A surface that mixes hydrophobic side chains with acidic ones sets a binder two tasks: covering the greasy patches while leaving each charge with a partner or with access to water. A nanobody faced such a site on a jacalin-type lectin domain-containing protein from Lotharella globosa.

Target sequence: MFCPNLLDVAVTGTHVERHDLGSITGRDFRDLYCMWTYNTEIEFDGDLVGLATGFTTAYSPGNCVEDVSQVTSASFASELRFAGSLMENGTAKDFTSPLEYIGKVDELGDISGGKFIFTEGALGSLLVDGVYGGNGTYEGEIAIDDVFVV

Starting nanobody: QVQLVESGGGLVQAGGSLRLSCAVSGRTLDVGAVGWFRQAPGKEREFVATIRWFFGATLYADSVKGRFTISRDTAKNMVFLQMNSLKIEDTALYYCAVAETVTKDFNTEPSDYDYWGQGTQVTVSS

Structure prediction before any mutation:
């Protein structure tokens, strides 16, 4: 079902992500993975301006190590809530939305296959690039449901 | 705000070893990378080594590569610099520093770092 007011908007910008390793816990899963959890905060700038907060679950091969510094790769999924604005043609449209962030991280900390996925307040997915726990970029298209405009 | 306290400096004979420690406290959510820098009298602050906080990727200055090892213990919020095969030219005041953000080019310039410790003196003799 499409609403005439829900048009996709092209967006690009930057993000800074912070992962609180002081909150990290690890749990072995069947000698196949370590499942890590920790708090996550992502600051958006550019066509999206705002803050997303929540937590990340990350999976690394093999059993949990005592020091996460020994992890050389992981897949991750973050469950976040975005609050901020879409900047379009010089105007700001404030909204909130659940935000899923998924991807993989290599031994240098570089993100591959990264996506920001909006599934309720806004709809769409953005390609994400950059350094995990650092700076990056996003680009893609989203539509904002007027029901969630604040 | 992040706060840093170095320790482990001292006097050591050439060829010897020292291990520096840096205790990181405050908002550790803001830690993206930790680096070590050094400053000899009359010289500018020089990059030594850096480590990305989450996955532990490292980069070293050419002058210390193979002799120094940076590491961190995220459970204890500590960063270490193991210095082996010390030379007289390694004599300097050693600083640890935190960068809130990291880039793919690694943080090798003092201007990339947001918080600094007070420094710990390393003196290599004979």
């Amino acid at each position: 079902m499409f609403c005439p007011n829900l048009l996709d908007v092209a967006v690009t910008g930057t993000h800074v992500e912070r992962h609180d390793l002081g909150s990290i816990t690890g749990r072995d899963f069947r000698d196949l993975y370590c499942m890590w959890t920790y708090n996550t905060e992502i600051e958006f700038d550019g066509d999206l301006v705002g803050l997303a907060t929540g937590f990340t679950t990350a999976y690394s091969p093999g059993n949990c190590v005592e020091d996460v510094s020994q992890v050389t790769s992981a897949s991750f999924a973050s469950e976040l809530r975005f609050a901020g604005s879409l900047m379009e043609n010089g105007t700001a449209k404030d909204f909130t939305s659940p935000l899923e962030y998924i991807g993989k991280v290599d031994e240098l900390g570089d993100i591959s296959g990264g996506k920001f996925i909006f599934t309720e307040g806004a709809l769409g997915s953005l390609l994400v690039d950059g350094v995990y726990g650092g700076n990056g970029t996003y680009e893609g298209e989203i539509a904002i449901d007027d029901v969630f405009v604040v | 705000q992040v706060q840093l306290v170095e320790s482990g400096g001292g006097l050591v004979q050439a060829g010897g070893s020292l291990r520096l420690s840096c205790a990181v406290s405050g908002r550790t959510l803001d830690v993206g990378a930790v680096g070590w820098f050094r400053q000899a009298p009359g010289k500018e602050r020089e990059f030594v080594a850096t480590i990305r906080w989450f996955f532990g990727a490292t980069l070293y200055a050419d002058s210390v590569k193979g002799r120094f090892t940076i590491s961190r213990d995220t459970a204890k919020n500590m960063v270490f610099l193991q210095m082996n095969s010390l030379k007289i030219e390694d004599t300097a005041l050693y600083y640890c520093a935190v960068a809130e953000t990291v880039t793919k080019d690694f943080n090798t310039e003092p201007s990339d770092y947001d918080y600094w410790g007070q420094g710990t003196q390393v003196t290599v003799s004979s």

All structures and binding outcomes here were predicted by computer, and none was measured. Residues are numbered sequentially along each chain, without an antibody numbering scheme. Each trial made one swap in the reference, meaning the best design so far, and only an improvement was carried forward.

The first trial, Arg52→Leu in the binder's CDR2 loop, decreased predicted affinity. Arginine had formed a salt bridge with target Asp110, hydrogen-bonded to the backbone of target Leu108 and rested against target Val131. Leucine can make neither polar interaction, which may explain why the variant could not be placed reliably.

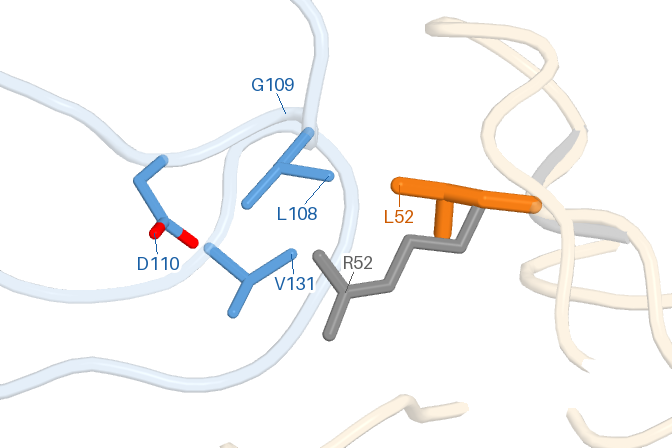
Arg52→Leu laid onto the earlier pose, with the old side chain gray, the new one orange, and target Leu108, Asp110 and Val131 blue. Here and below, any dashes link polar atoms that lie close in one sampled model; a bond that most other predictions lack is treated as absent in the text.

Phe54→Gly, in the same loop, also lowered predicted affinity. The ring had nestled among target Leu21, Tyr38 and Tyr132. No dependable pose emerged with glycine, which presumably left that hydrophobic patch uncovered and loosened the loop.

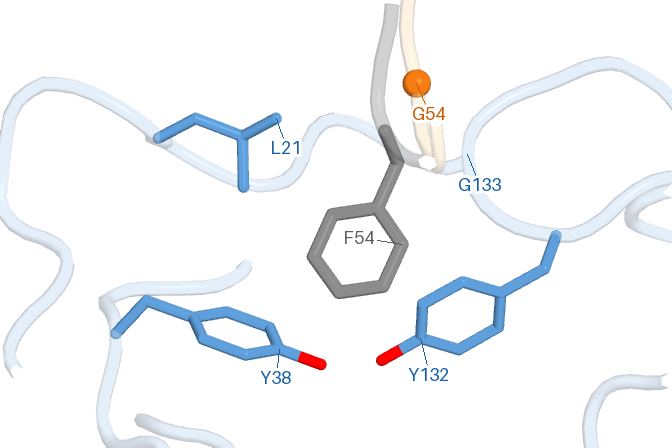
Phe54→Gly beside target Leu21, Tyr38 and Tyr132.

In CDR3, Lys104→Phe brought a decrease in predicted affinity. Lysine had lain along target Asp110, Gly130 and Val131 and paired its charge with target Asp129. The variant's placement was uncertain, but a neutral ring seemed a poor substitute between acidic residues.

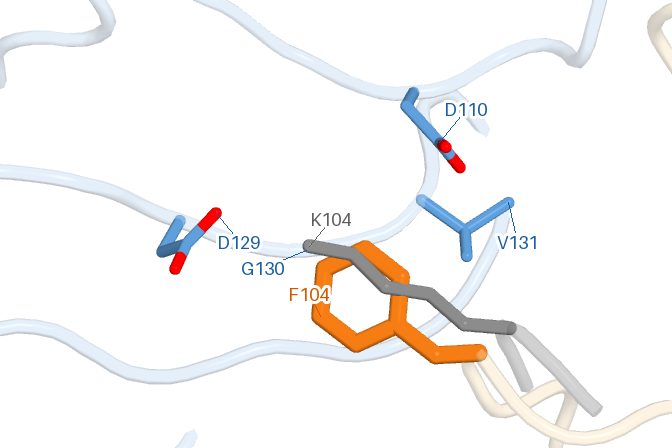
Lys104→Phe with target Asp110, Asp129, Gly130 and Val131.

Back in CDR2, Arg52→Ser decreased predicted affinity. Serine is polar, but it is uncharged and probably too short to replace arginine's bonds to target Asp110 and Leu108. The complex was too uncertain to show new contacts.

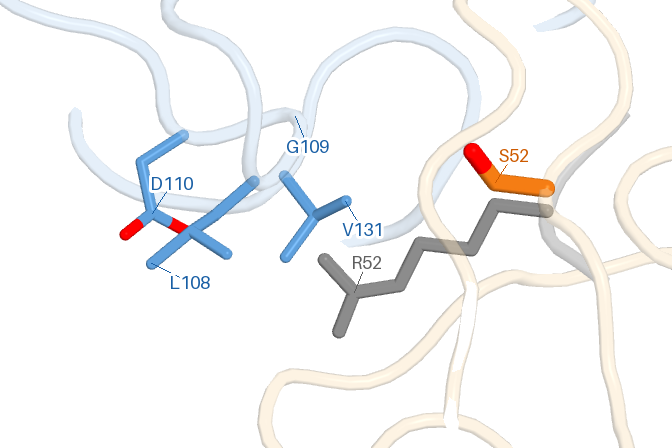
Arg52→Ser near target Leu108, Asp110 and Val131.

With Phe54→Ile, predicted affinity fell. Isoleucine kept the hydrophobic character of the ring that had met target Leu21, Tyr38 and Tyr132, in a smaller, branched shape. In this version of the binder it gave no trustworthy pose, so the contacts could not explain the loss.

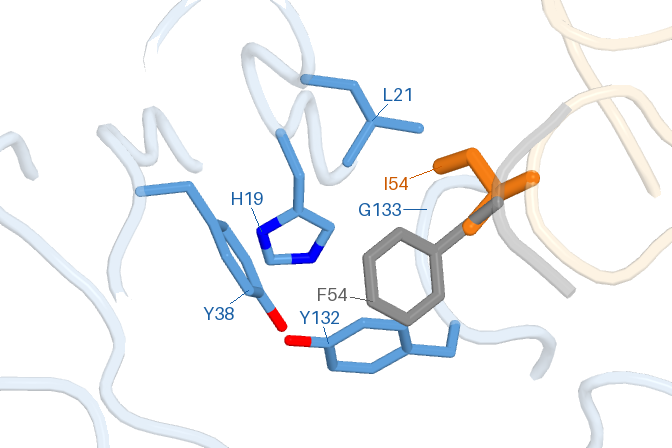
Phe54→Ile among target His19, Leu21, Tyr38 and Tyr132.

The neighbouring swap Trp53→Arg reduced predicted affinity. Tryptophan had leaned on target Leu21, and the arginine variant found no clear binding arrangement. A positive charge may have been unwelcome beside that leucine and the nearby target Arg18.

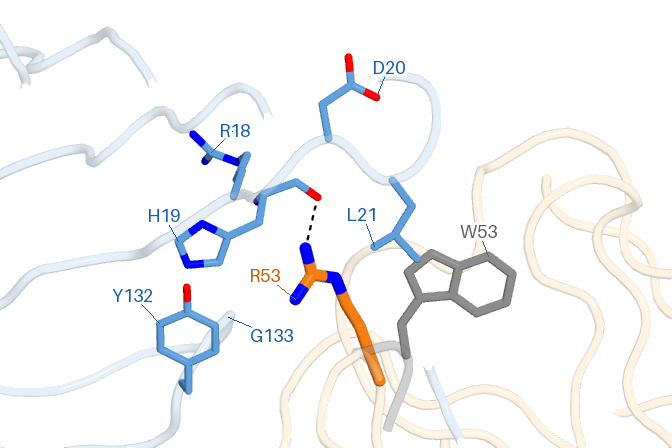
Trp53→Arg with target Arg18, His19, Asp20 and Leu21.

Arg52→Asp caused a large decrease in predicted affinity. Although no reliable pose resulted, the likely cause was charge reversal, with a carboxylate replacing the positive partner of target Asp110. Repulsion would explain why this cost more than leucine or serine had.

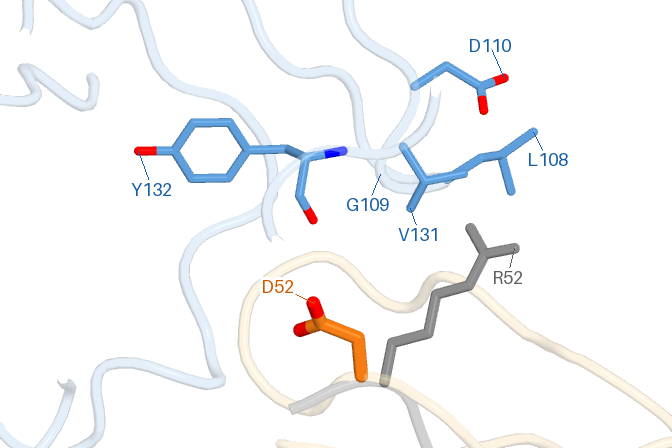
Arg52→Asp beside target Leu108, Asp110 and Val131.

Trp53→Gln increased predicted affinity and became part of the reference. Glutamine still lay against target Leu21, and binder Phe55 gained a contact with target Val68. A slimmer, neutral side chain may have let the loop settle without the charge that arginine had introduced.

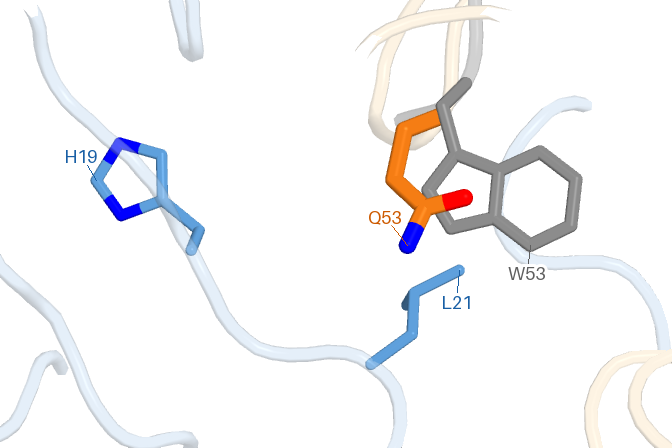
Trp53→Gln next to target His19 and Leu21.

On that new reference, the CDR2 swap Gly56→Glu lowered predicted affinity. Glycine had only grazed target Ser69, Val71 and Gly109, and the glutamate variant could not be positioned with confidence. There may have been little room for a side chain, or the loop may have needed glycine's backbone freedom.

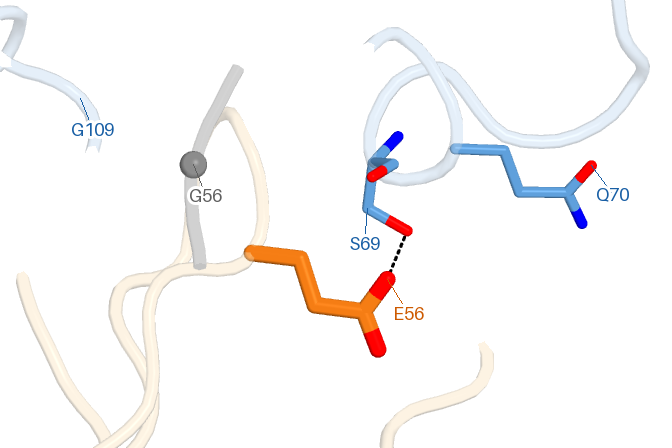
Gly56→Glu near target Ser69, Gln70 and Gly109.

Val102→Ala in CDR3 produced a large increase in predicted affinity and joined Gln53 in the reference. Alanine gave up valine's packing against target Val131 but kept the backbone-to-backbone hydrogen bond with target Asn135. In the binder's framework, Thr74 gained backbone and side-chain hydrogen bonds to target Asp67. Trimming the valine perhaps let the whole nanobody reseat, despite two apparent costs: binder Asp73 approached the like charge of target Asp67, and binder Lys104 lost touch with target Gly130.

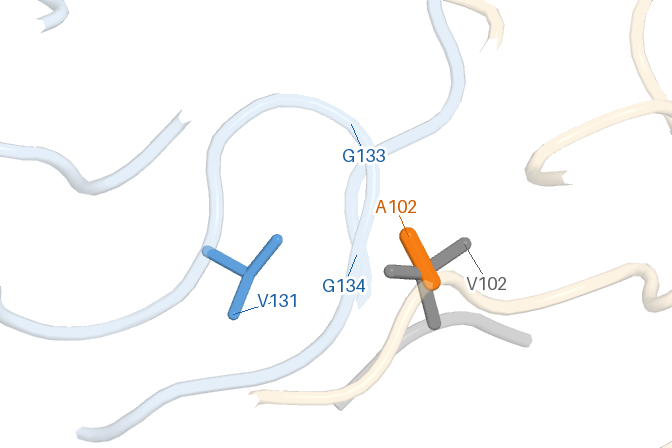
Val102→Ala with target Val131, Gly133 and Gly134.

Next came Phe54→Tyr, and predicted affinity decreased. In the current reference, phenylalanine contacted target His19, Leu21, Ile24, Tyr38 and Tyr132. Tyrosine added a hydrogen bond to the backbone of target His19 and touched target Gly133, but lost target Ile24 and Tyr38. The new bond apparently did not repay the lost hydrophobic packing.

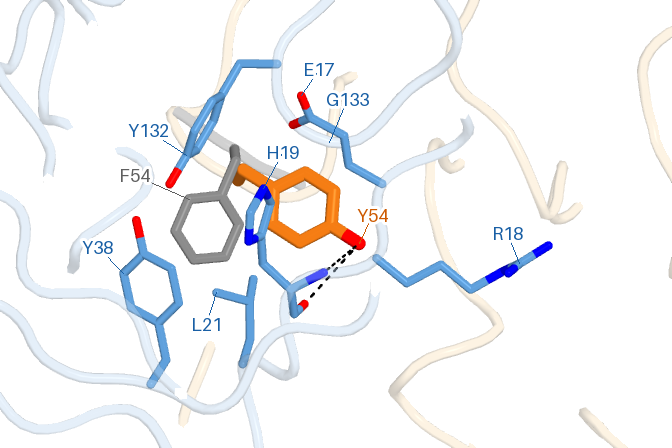
Phe54→Tyr among target His19, Leu21, Tyr38, Tyr132 and Gly133.

In CDR1, Leu29→Ser left predicted affinity essentially unchanged, so the reference stood. Leucine had spread across target Arg18, His19, Asp20 and Glu41, whereas serine merely brushed that arginine. Binder Thr28 also lost its hydrogen bond to target Asp20. These contacts seemed to bring little net benefit, perhaps because covering charged groups costs them their water.

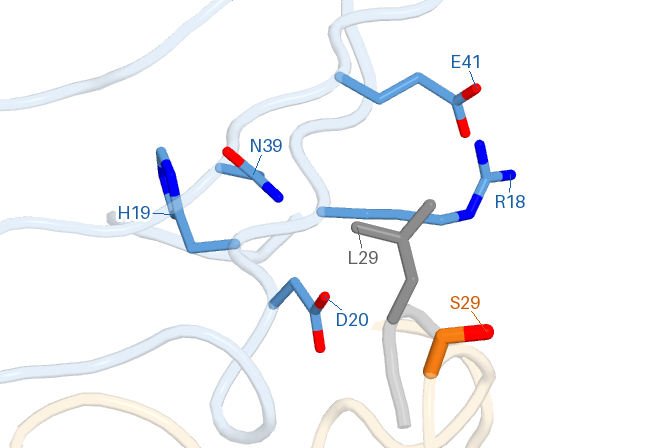
Leu29→Ser beside target Arg18, His19, Asp20 and Glu41.

Predicted affinity also held steady with Leu29→Thr, which was not kept. Threonine packed only against target Asp20, and binder Thr28 again lost its bond to that residue. This supported the view that a small polar side chain was enough here.

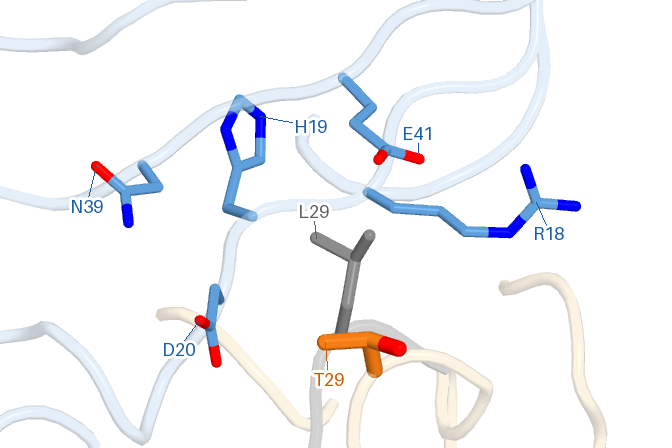
Leu29→Thr near target Arg18, His19, Asp20 and Glu41.

Leu29→Trp decreased predicted affinity. Of leucine's partners, tryptophan retained only target Arg18, and the bond from binder Thr28 to target Asp20 disappeared once more. Since the small residues had shed similar contacts harmlessly, the indole's bulk was the more plausible problem.

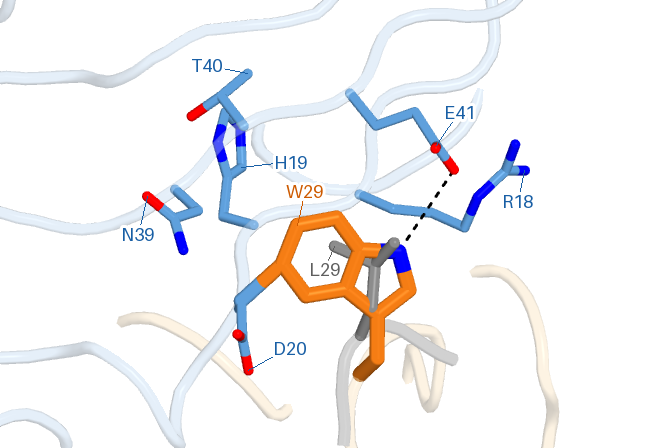
Leu29→Trp with target Arg18, His19, Asp20 and Glu41.

After Lys104→Leu in CDR3, predicted affinity dropped sharply. Lysine's salt bridge in this reference was with target Asp110, while leucine offered only packing against target Gly130 and Val131. Elsewhere, binder Val31 gained contact with target Arg18 and binder Ala102 with target Val131, but binder Thr28 lost its bond to target Asp20 and binder Leu29 left target Arg18 and His19. Together with the phenylalanine trial, this suggested that hydrophobic contact could not replace the positive charge.

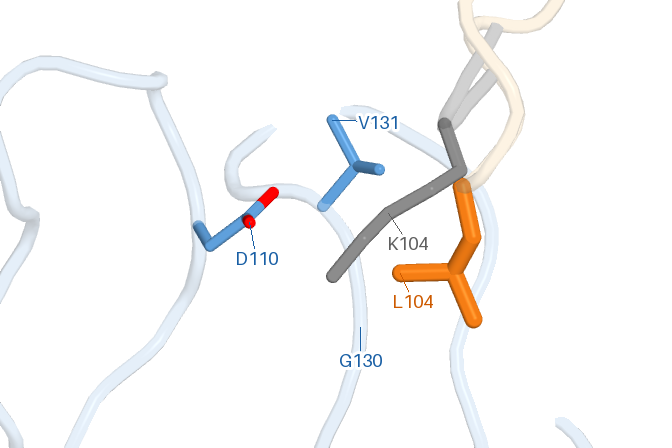
Lys104→Leu beside target Asp110, Gly130 and Val131.

Phe54→Ile was tried again, now alongside Gln53 and Ala102, and it increased predicted affinity, giving a new reference. Isoleucine kept the contacts with target His19, Leu21, Ile24 and Tyr38 and exchanged target Tyr132 for Val68. Binder Val31 also reached target Leu21, and binder Arg72 gained a backbone hydrogen bond to target Ser69. The same swap had hurt the starting design, so the intervening swaps had probably changed how the loop sat, though no variant showed which was responsible.

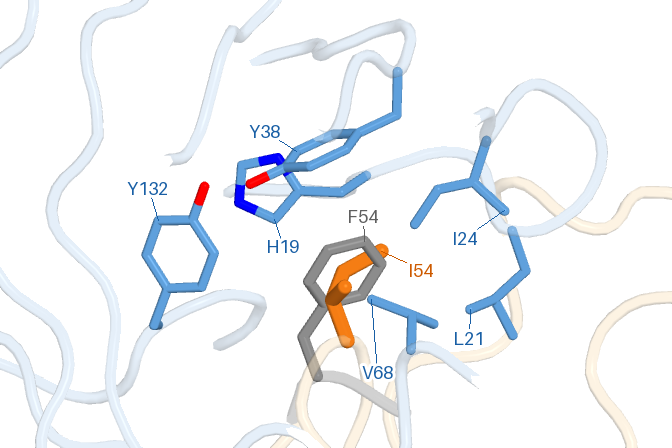
Phe54→Ile among target His19, Leu21, Ile24, Tyr38, Val68 and Tyr132.

Gly56→Arg led to a large decrease in predicted affinity. Glycine had made just a glancing contact with target Ser69, and the variant had no well-defined pose. With both a negative and a positive replacement disfavored, crowding or backbone strain was a likelier explanation than charge.

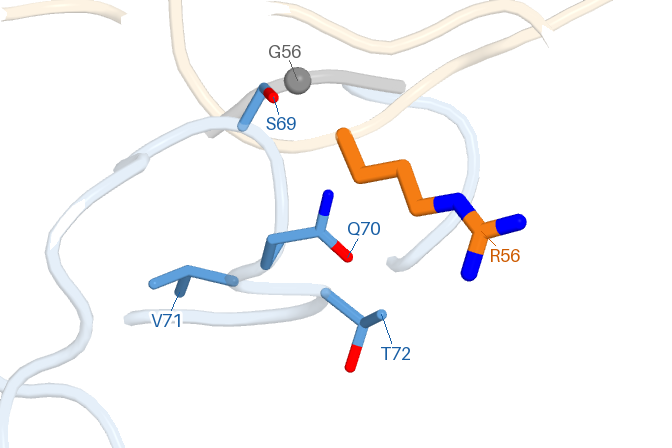
Gly56→Arg near target Ser69, Gln70, Val71 and Thr72.

The best design overall carried Trp53→Gln, Phe54→Ile and Val102→Ala. Its predicted affinity was far above that of the start, and its interface was modelled with confidence.

Final nanobody: QVQLVESGGGLVQAGGSLRLSCAVSGRTLDVGAVGWFRQAPGKEREFVATIRQIFGATLYADSVKGRFTISRDTAKNMVFLQMNSLKIEDTALYYCAVAETATKDFNTEPSDYDYWGQGTQVTVSS

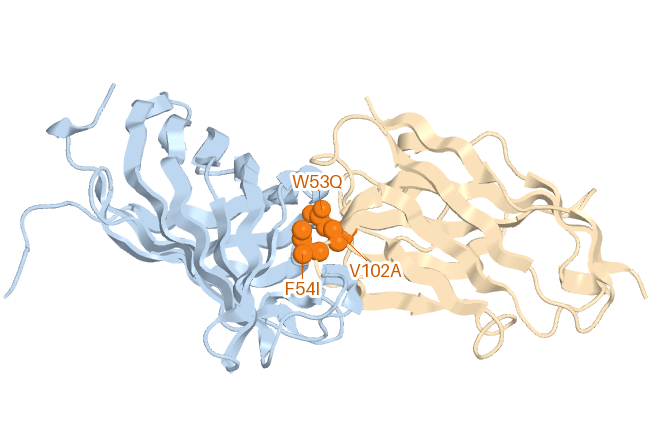
The final complex, with the target pale blue, the binder pale orange and the side chains changed from the start as orange spheres.

For this target, the predictions favored a hydrophobic CDR2 tip with positive charges beside it. Binder Ile54 covered the patch around target Leu21, Ile24 and Tyr38, while binder Phe55, which was never varied, lay against target Val68, Val71, Ala74, Val105 and Tyr132. Binder Arg52 and Lys104 both paired with target Asp110, and every replacement tried at either lowered predicted affinity.

Around that core, they favored modest side chains in the binder: neutral glutamine at 53, which ended up hydrogen-bonded to the backbone of target His19, alanine at 102, with its backbone bonded to target Asn135, and glycine at 56. Binder position 29 accepted leucine, serine or threonine. The choices to avoid, by these predictions, were losing the positive charge at 52 or 104, arginine at 53, glycine or tyrosine at 54, long charged side chains at 56 and tryptophan at 29. Isoleucine at 54 was favored only once Gln53 and Ala102 were present, so a rejected swap can deserve another trial after its surroundings change.